# Side-chain swaps in a minibinder against the phage tail assembly chaperone TAC

Target, the phage tail assembly chaperone protein (TAC): MQILKISIPELDKKPFQVPTSNKNVKEMYRYQLAVATLTNNITDENYAEQSLKLMDTSFDYLKDVLKLTDKQIKIIDEEMDLDGMQKIINKVSARLMGMSEEEADSLDSEETEAGE

Starting minibinder, 92 residues: SKIEEERRRLFKEVFGNYLRFSRTGPRDILSAKSSENREEFAQINTEFVALLGYADELMATNAPVAEFEEALERSKRLLRRFRRLRARDARQ

Predicted starting complex, target first:
């Protein structure tokens, strides 16, 4: 079982140590399914509730996989926006699925540029 | 083996296209300029997640490389559809 080193300098100077365990891979798939379910259920009437659930689901995913401390959760919650949080989510997910850190970072730069 | 290596490579490409979509997909759904655009963004997300499940099944059953190539083509079409929709939404 490989243990990934994932650099997220906004949260910690040292890389996170993330095992490629079945548990962590399942957490990633569970997150993707939850996002799809929540976004398919969004209406004008429930928008705020579904947005909060989406945010909570995203925090739960990162907390469980990265083993975030309360301080690190506070950084994400108070010092980042959704874009910054999604960048971290994508890097973690790319690494869990077998991409290198360089490949994961390249994907982020590529899509950010294309979305301009 | 060479065949197994090619399956893994193609699977990784499919997953990479999903990540390109998902980098902004949830944000685009939440910030869509109309309910019609929001629904189409959400449909793309649902189809991508279903495609990942299908690709996982292809890996689990040691499916022929041609089926992975088809999955890759489907992921490319979804990504193009997403990019066109995002551009359209941005103009509204």
């Amino acid at each position: 079982m490989q243990i990934l080193k994932i650099s997220i300098p906004e949260l910690d100077k040292k890389p996170f140590q993330v095992p490629t365990s079945n548990k962590n891979v399942k957490e990633m798939y569970r997150y993707q399914l939850a996002v799809a379910t929540l976004t398919n259920n969004i209406t004008d009437e429930n928008y705020a509730e579904q947005s909060l659930k989406l945010m909570d689901t995203s925090f739960d995913y990162l907390k469980d996989v990265l083993k975030l401390t309360d301080k690190q959760i506070k950084i994400i919650d108070e010092e980042m926006d959704l874009d910054g949080m999604q960048k971290i989510i994508n890097k973690v997910s790319a690494r869990l699925m077998g991409m290198s850190e360089e490949e994961a970072d390249s994907l982020d730069s590529e899509e950010t540029e294309a979305g301009e | 083996s060479k065949i197994e290596e090619e399956r893994r490579r193609l699977f990784k490409e499919v997953f990479g296209n999903y990540l390109r979509f998902s980098r902004t997909g949830p944000r685009d759904i939440l910030s869509a300029k109309s309910s019609e655009n929001r629904e189409e963004f959400a449909q793309i997300n649902t189809e991508f997640v279903a495609l990942l499940g299908y690709a996982d099944e292809l890996m689990a059953t040691n499916a022929p490389v041609a089926e992975f190539e088809e999955a890759l083509e489907r992921s490319k079409r979804l990504l193009r559809r997403f990019r066109r929709l995002r551009a359209r939404d941005a103009r509204q």

The site is largely helical. Binder helix 1 lies across hydrophobic target residues, including Leu54, Met97 and Leu107, and acidic ones such as Asp83. Helix 2 follows the target from Tyr29 to Asp44, and helix 3 reaches target Glu111. All structures and outcomes here are computed predictions, untested by experiment. Each design applies swaps to the incumbent, the best binder so far.

## 1. Leu30Tyr, Phe82Arg

Binder Leu30 rests against target Tyr47, Ser51 and Leu54; Phe82 grazes target Glu111. The paired change seems to hurt predicted binding. Tyr30 keeps only target Ser51 and loses a backbone hydrogen bond to Tyr47, suggesting a poor fit for the ring, though neither swap is isolated.

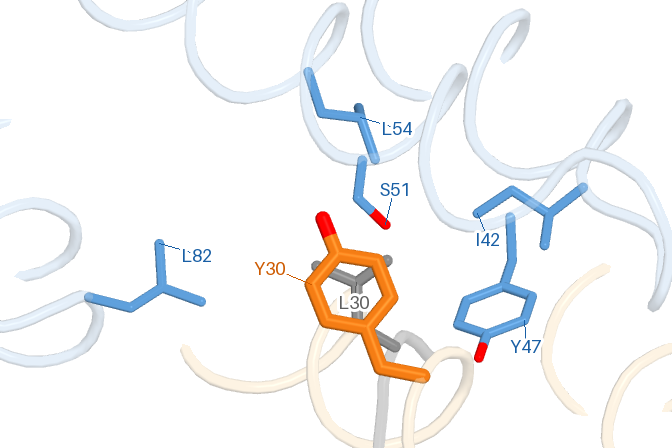
Leu30Tyr, with the old side chain gray, the new one orange, and target residues including Tyr47, Ser51 and Leu54 blue. These views use one predicted model apiece and draw its polar contacts as dashes; the text follows the consensus of the predictions, so the two can differ.

## 2. Leu19Tyr, Arg20Leu, Thr24Ala

Binder Leu19 nestles among target Asn90, Ala94, Met99 and Leu107, Arg20 pairs with target Glu110, and Thr24 brushes target Glu111. This variant's modelled binding is far weaker than the incumbent's. No reliable bound arrangement emerges, so crowding at position 19 and a lost salt bridge are only possible causes.

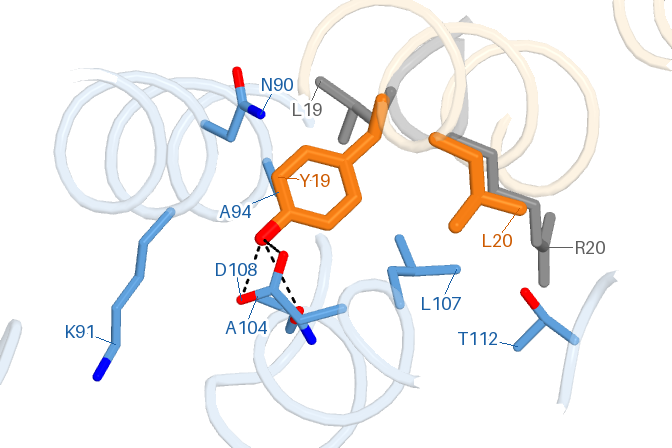
Leu19Tyr and Arg20Leu with target Asn90, Ala94 and Leu107.

## 3. Tyr18Leu, Leu52Tyr

Binder Tyr18 leans on target Gln32, which Leu52 only skims. Benchmarked against the incumbent, the variant ranks lower for predicted binding. Leu18 hardly reaches target Gln32, and Tyr52 takes over from binder Asp56 in packing against target Tyr29. The relocated ring apparently fails to compensate.

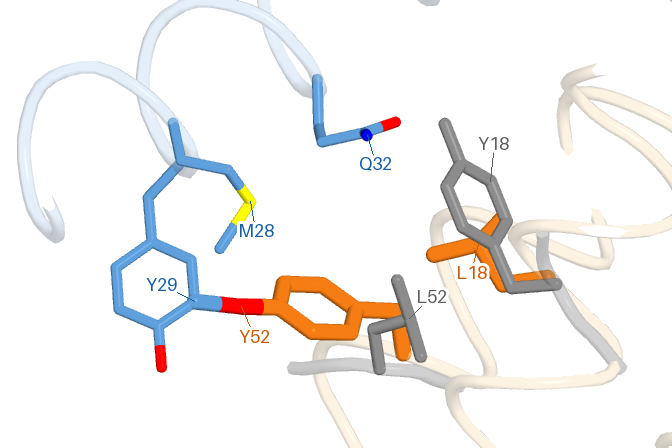
Leu52Tyr and Tyr18Leu with target Met28, Tyr29 and Gln32.

## 4. Lys12Arg, Ala42Phe, Gln43Glu

Binder Lys12 touches target Met99 and forms a salt bridge with Glu103; Ala42 meets target Thr39, and Gln43 has no steady partner. The binder bearing these swaps is predicted to underperform the incumbent by a wide margin. Arg12 shifts to target Gly98 without the bridge, while Phe42 presses on target Thr39 and Asn40. Either the lost pairing or the added bulk could be responsible.

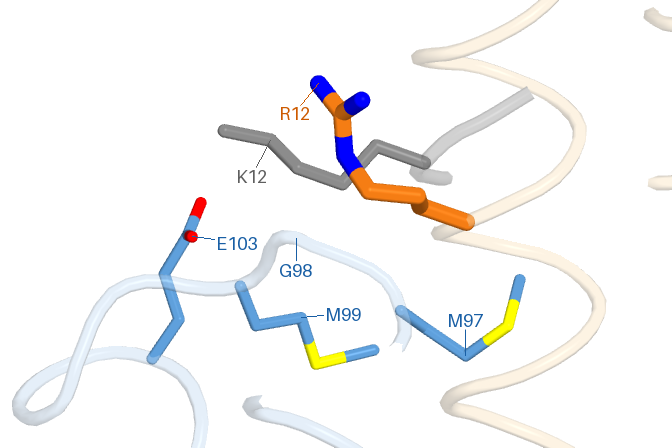
Lys12Arg with target Gly98, Met99 and Glu103.

## 5. Arg23Gln, Ile29Leu

Binder Arg23 forms salt bridges with target Asp83 and Asp108, and Ile29 touches target Thr39. The change seems to weaken computed binding. Gln23 hydrogen-bonds to target Asn90 and the Asp83 backbone, and Leu29 adds target Ile42. Neutral bonds may not replace a positive charge in this acidic area.

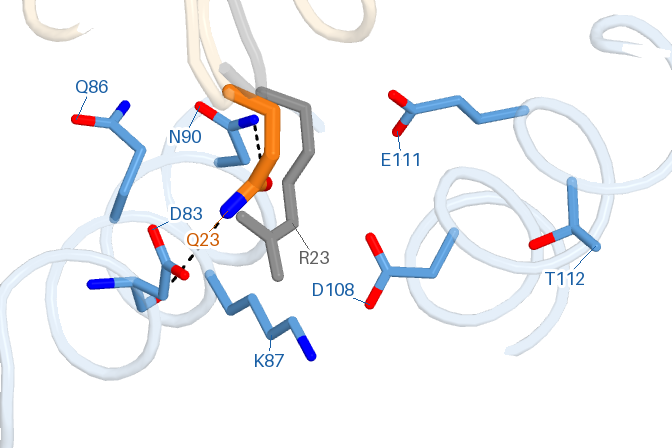
Arg23Gln with target Asp83, Asn90 and Asp108.

## 6. Arg38Gln

Binder Arg38, on helix 2, lies along Ile42 and pairs with Asp44 in a target loop. The variant's expected binding is weaker than the incumbent's. Gln38 just brushes target Ile42, probably lacking both the reach and the charge to hold this loop.

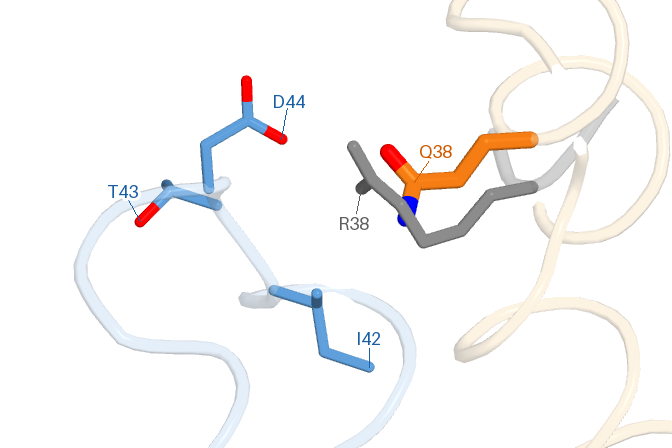
Arg38Gln with target Ile42, Thr43 and Asp44.

## 7. Arg23Asn, Asn45Arg

Binder Arg23 bridges target Asp83 and Asp108, while Asn45 hydrogen-bonds to target Thr39. Against the incumbent, this design ranks far lower for predicted binding. Asn23 bonds to target Asn90 and the Leu107 backbone; Arg45 touches target Thr39 without a hydrogen bond. Charge loss at position 23 is again a suspect, though Arg45 may contribute.

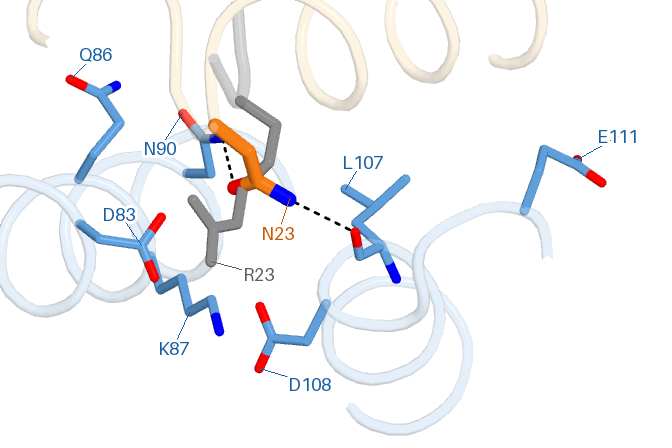
Arg23Asn with target Asp83, Asn90, Leu107 and Asp108.

## 8. Phe11Val, Phe82Leu, Arg83Tyr

Binder Phe11 covers target Met97; on helix 3, Phe82 grazes target Glu111 and Arg83 pairs with it. The binder bearing all three swaps greatly underperforms the incumbent in the model. Its Val11 and Leu82 make no steady contact, and Tyr83 only skims the target. Valine is plausibly too short to reach target Met97, but the lost salt bridge could also matter.

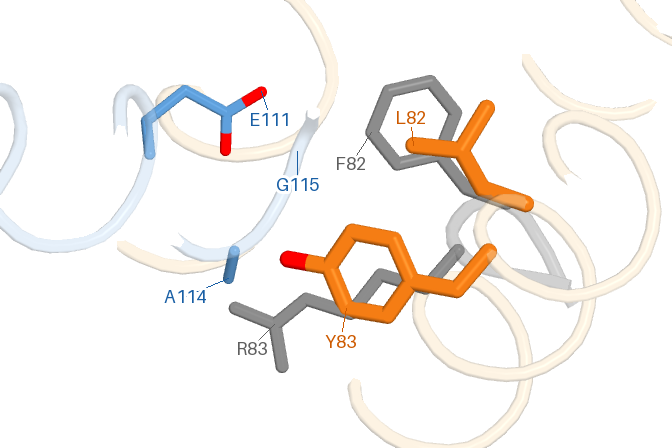
Arg83Tyr and Phe82Leu with target Glu111, Ala114 and Gly115.

## 9. Arg38Asn

Binder Arg38 holds target Ile42 and Asp44. The change to asparagine seems to hurt predicted binding severely. Asn38 has no lasting target contact. It is shorter than glutamine and fares worse, which suggests that length matters here as well as charge.

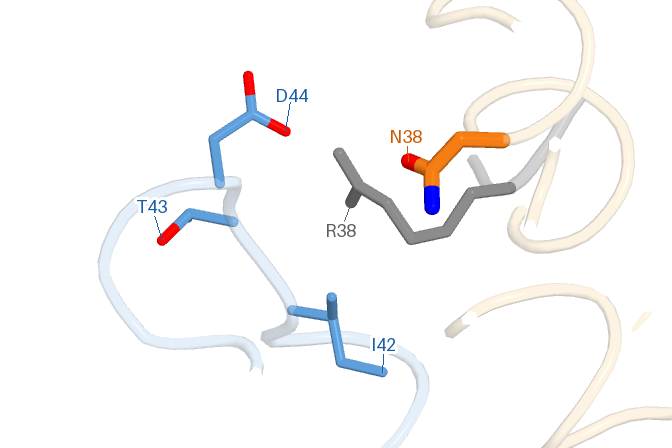
Arg38Asn with target Ile42, Thr43 and Asp44.

## 10. Pro26Gln, Glu67Ala, Arg86Lys

Binder Pro26 touches target Gln86, Glu67 has no steady partner, and Arg86 pairs with target Glu111. This variant's modelled binding is stronger than the incumbent's, and all three swaps carry forward. Gln26 reaches target Leu54, while Ala67 and Lys86 make no steady contact. The new packing or the removal of a proline from helix 1 may help, but no swap can be credited alone.

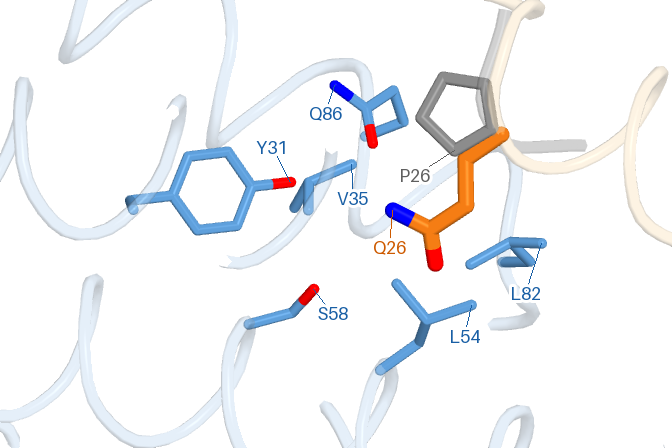
Pro26Gln with target Val35, Leu54 and Gln86.

## 11. Phe15Trp, Leu30His, Arg38Tyr

Binder Phe15 sits among target Met28, Ser93, Met97 and Met99; Leu30 meets target Tyr47 and Leu54, and Arg38 pairs with target Asp44. Benchmarked against the new incumbent, the variant ranks far lower for computed binding. Trp15 shifts toward target Tyr29 and Gln32, His30 loses target Leu54, and Tyr38 trades the salt bridge for a bond to the target's Ile42 backbone. Any of these could be costly.

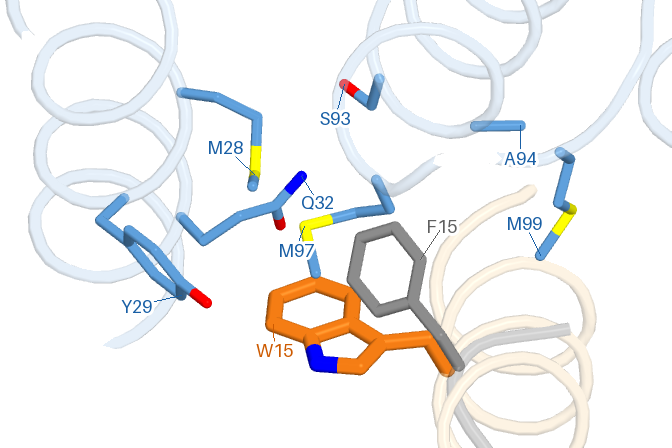
Phe15Trp with target Met28, Tyr29, Gln32 and Met97.

## 12. Arg23Lys, Thr46Ser

Binder Arg23 bridges target Asp83 and Asp108, and Thr46 now scarcely reaches target Asn40. The binder bearing both swaps is predicted to outperform the incumbent and replaces it. Lys23 hydrogen-bonds to the target's Asp108 backbone, Ser46 bonds to target Asn40, and binder Ala42 and Val49 gain packing. The salt bridges thus appear dispensable: lysine's charge may suffice, or the smaller serine may let helix 2 settle closer.

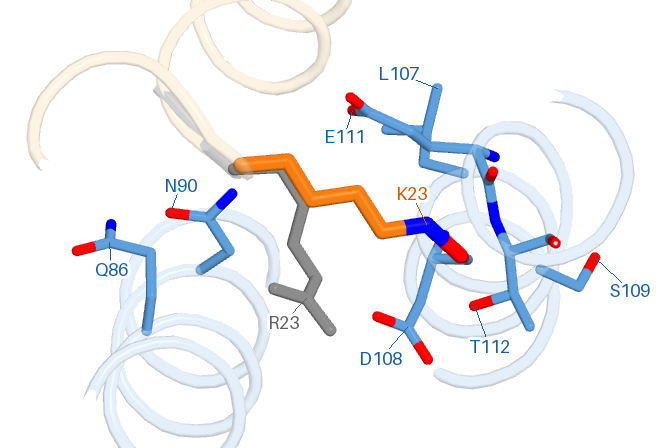
Arg23Lys with target Asn90, Leu107 and Asp108.

## 13. Lys12Ile, Ile29Met, Ser46Asp

Binder Lys12 engages target Met99 and Glu103, Ile29 touches target Thr39, and Ser46 bonds to target Asn40. The change seems to damage predicted binding heavily. Met29 and Asp46 keep their positions' partners, but Ile12 cannot pair with target Glu103. That loss, shared with design 4, is a plausible cause, although the new charge at position 46 may also cost.

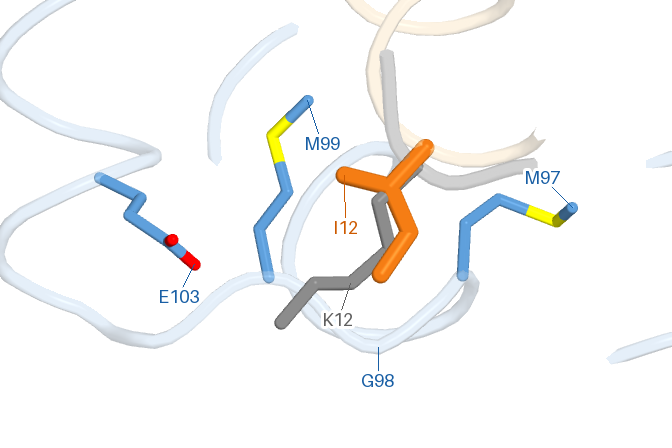
Lys12Ile with target Met99 and Glu103.

## 14. Leu19Gln

Binder Leu19 contacts target Asn90, Ala94, Met99 and Leu107. The variant's computed binding is weaker than the incumbent's. Gln19 retains target Asn90, including the backbone hydrogen bond, but loses the nonpolar partners. This lone swap suggests that the pocket prefers a hydrophobic side chain.

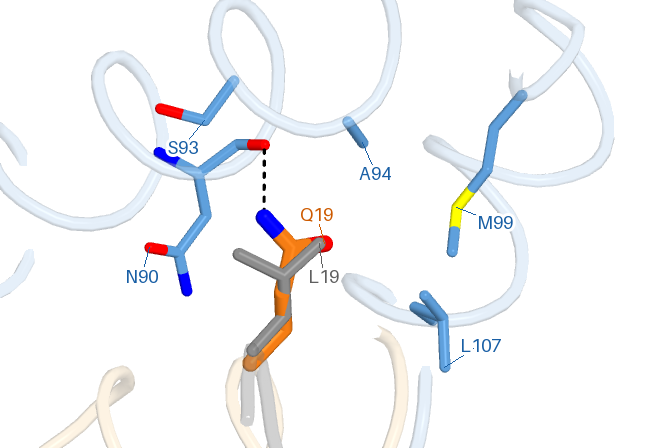
Leu19Gln with target Asn90, Ala94, Met99 and Leu107.

## 15. Asn45Pro

Binder Asn45 now only brushes target Val35, Ala36 and Thr39. Against the incumbent, the variant ranks about equally for predicted binding and is not kept. Pro45 settles on target Ala36, while binder Ala42 and Leu19 lose some packing, so gains and losses may cancel.

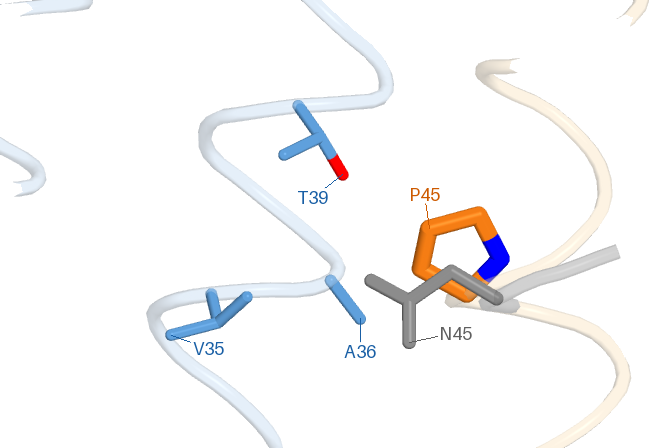
Asn45Pro with target Val35, Ala36 and Thr39.

## 16. Lys86His

Binder Lys86, on helix 3, has no steady target partner. The binder bearing histidine underperforms the incumbent in the model. His86 has no partner either, so the contacts do not explain the result.

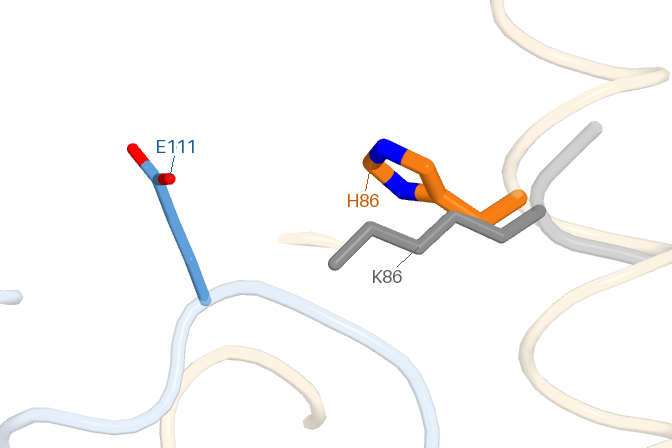
Lys86His with target Glu111.

## 17. Leu19Asn, Thr24Asn, Ile29Tyr

Binder Leu19 fills the pocket by target Ala94 and Leu107, Thr24 makes no steady contact, and Ile29 touches target Thr39. The change seems to hurt modelled binding greatly. The binder cannot be placed reliably, leaving its contacts unknown, but a penalty for polar Asn19 would agree with design 14.

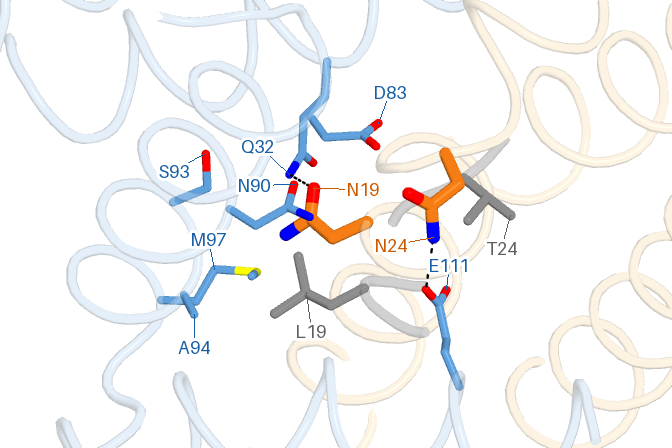
Leu19Asn and Thr24Asn with target Asn90, Ala94 and Glu111.

## 18. Gln26Ile

In the incumbent, binder Gln26 hydrogen-bonds to target Tyr31 and Gln86 and touches Val35. The variant's predicted binding is stronger than the incumbent's, and the swap is kept. Ile26 gives up those bonds and lies against target Val35 and Leu54, suggesting that nonpolar packing is worth more here.

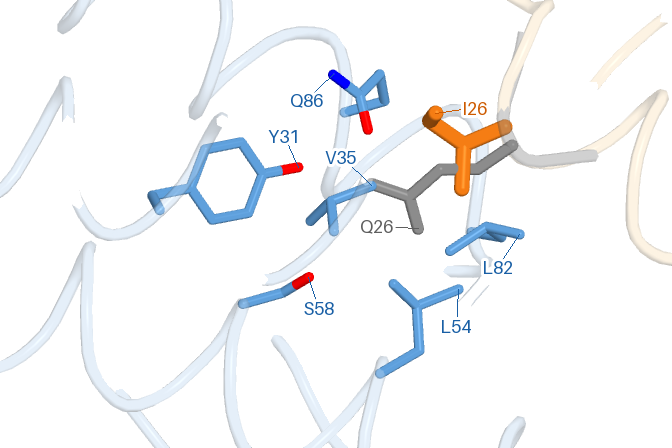
Gln26Ile with target Tyr31, Val35, Leu54 and Gln86.

## The overall best design

Design 18 carries Arg23Lys, Pro26Ile, Thr46Ser, Glu67Ala and Arg86Lys relative to the start. Its predicted binding is far better than the starting binder's, and its interface is modelled with confidence.

Final sequence: SKIEEERRRLFKEVFGNYLRFSKTGIRDILSAKSSENREEFAQINSEFVALLGYADELMATNAPVAAFEEALERSKRLLRRFRRLKARDARQ

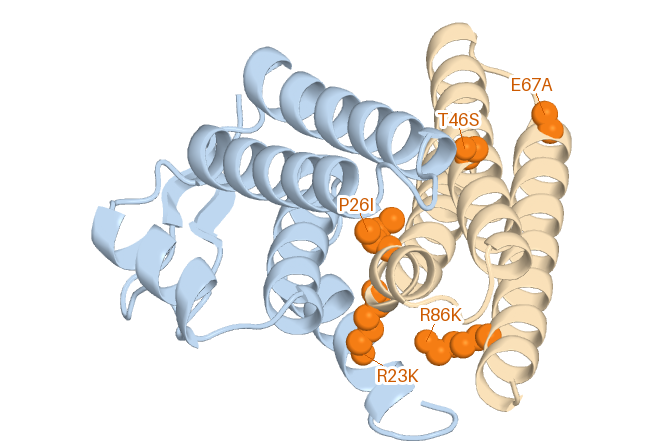
The whole final complex, with the target pale blue, the binder pale orange, and side chains that differ from the start as orange spheres.

## What TAC wants from a binder

The predictions favor a hydrophobic face on binder helix 1. Single swaps support leucine at 19, in the pocket by target Ala94, Met99 and Leu107, and isoleucine at 26, against target Val35 and Leu54. Binder Phe11, Phe15 and Leu30 also appear worth keeping, though that evidence comes from combined swaps.

Around this face, the predictions favor positive side chains near the target's acids. The clearest case is binder Arg38 with target Asp44. Less certain are Lys12 opposite target Glu103, a positive residue at 23, and a small hydrogen-bonding serine at 46 facing target Asn40. Binder position 45 tolerates proline, and 86 prefers lysine to histidine for no evident reason.

The predictions argue against polar residues at binder position 19 and shorter, neutral ones at 38. More tentatively, they disfavor introducing larger aromatic rings at 15, 19, 30 or 42.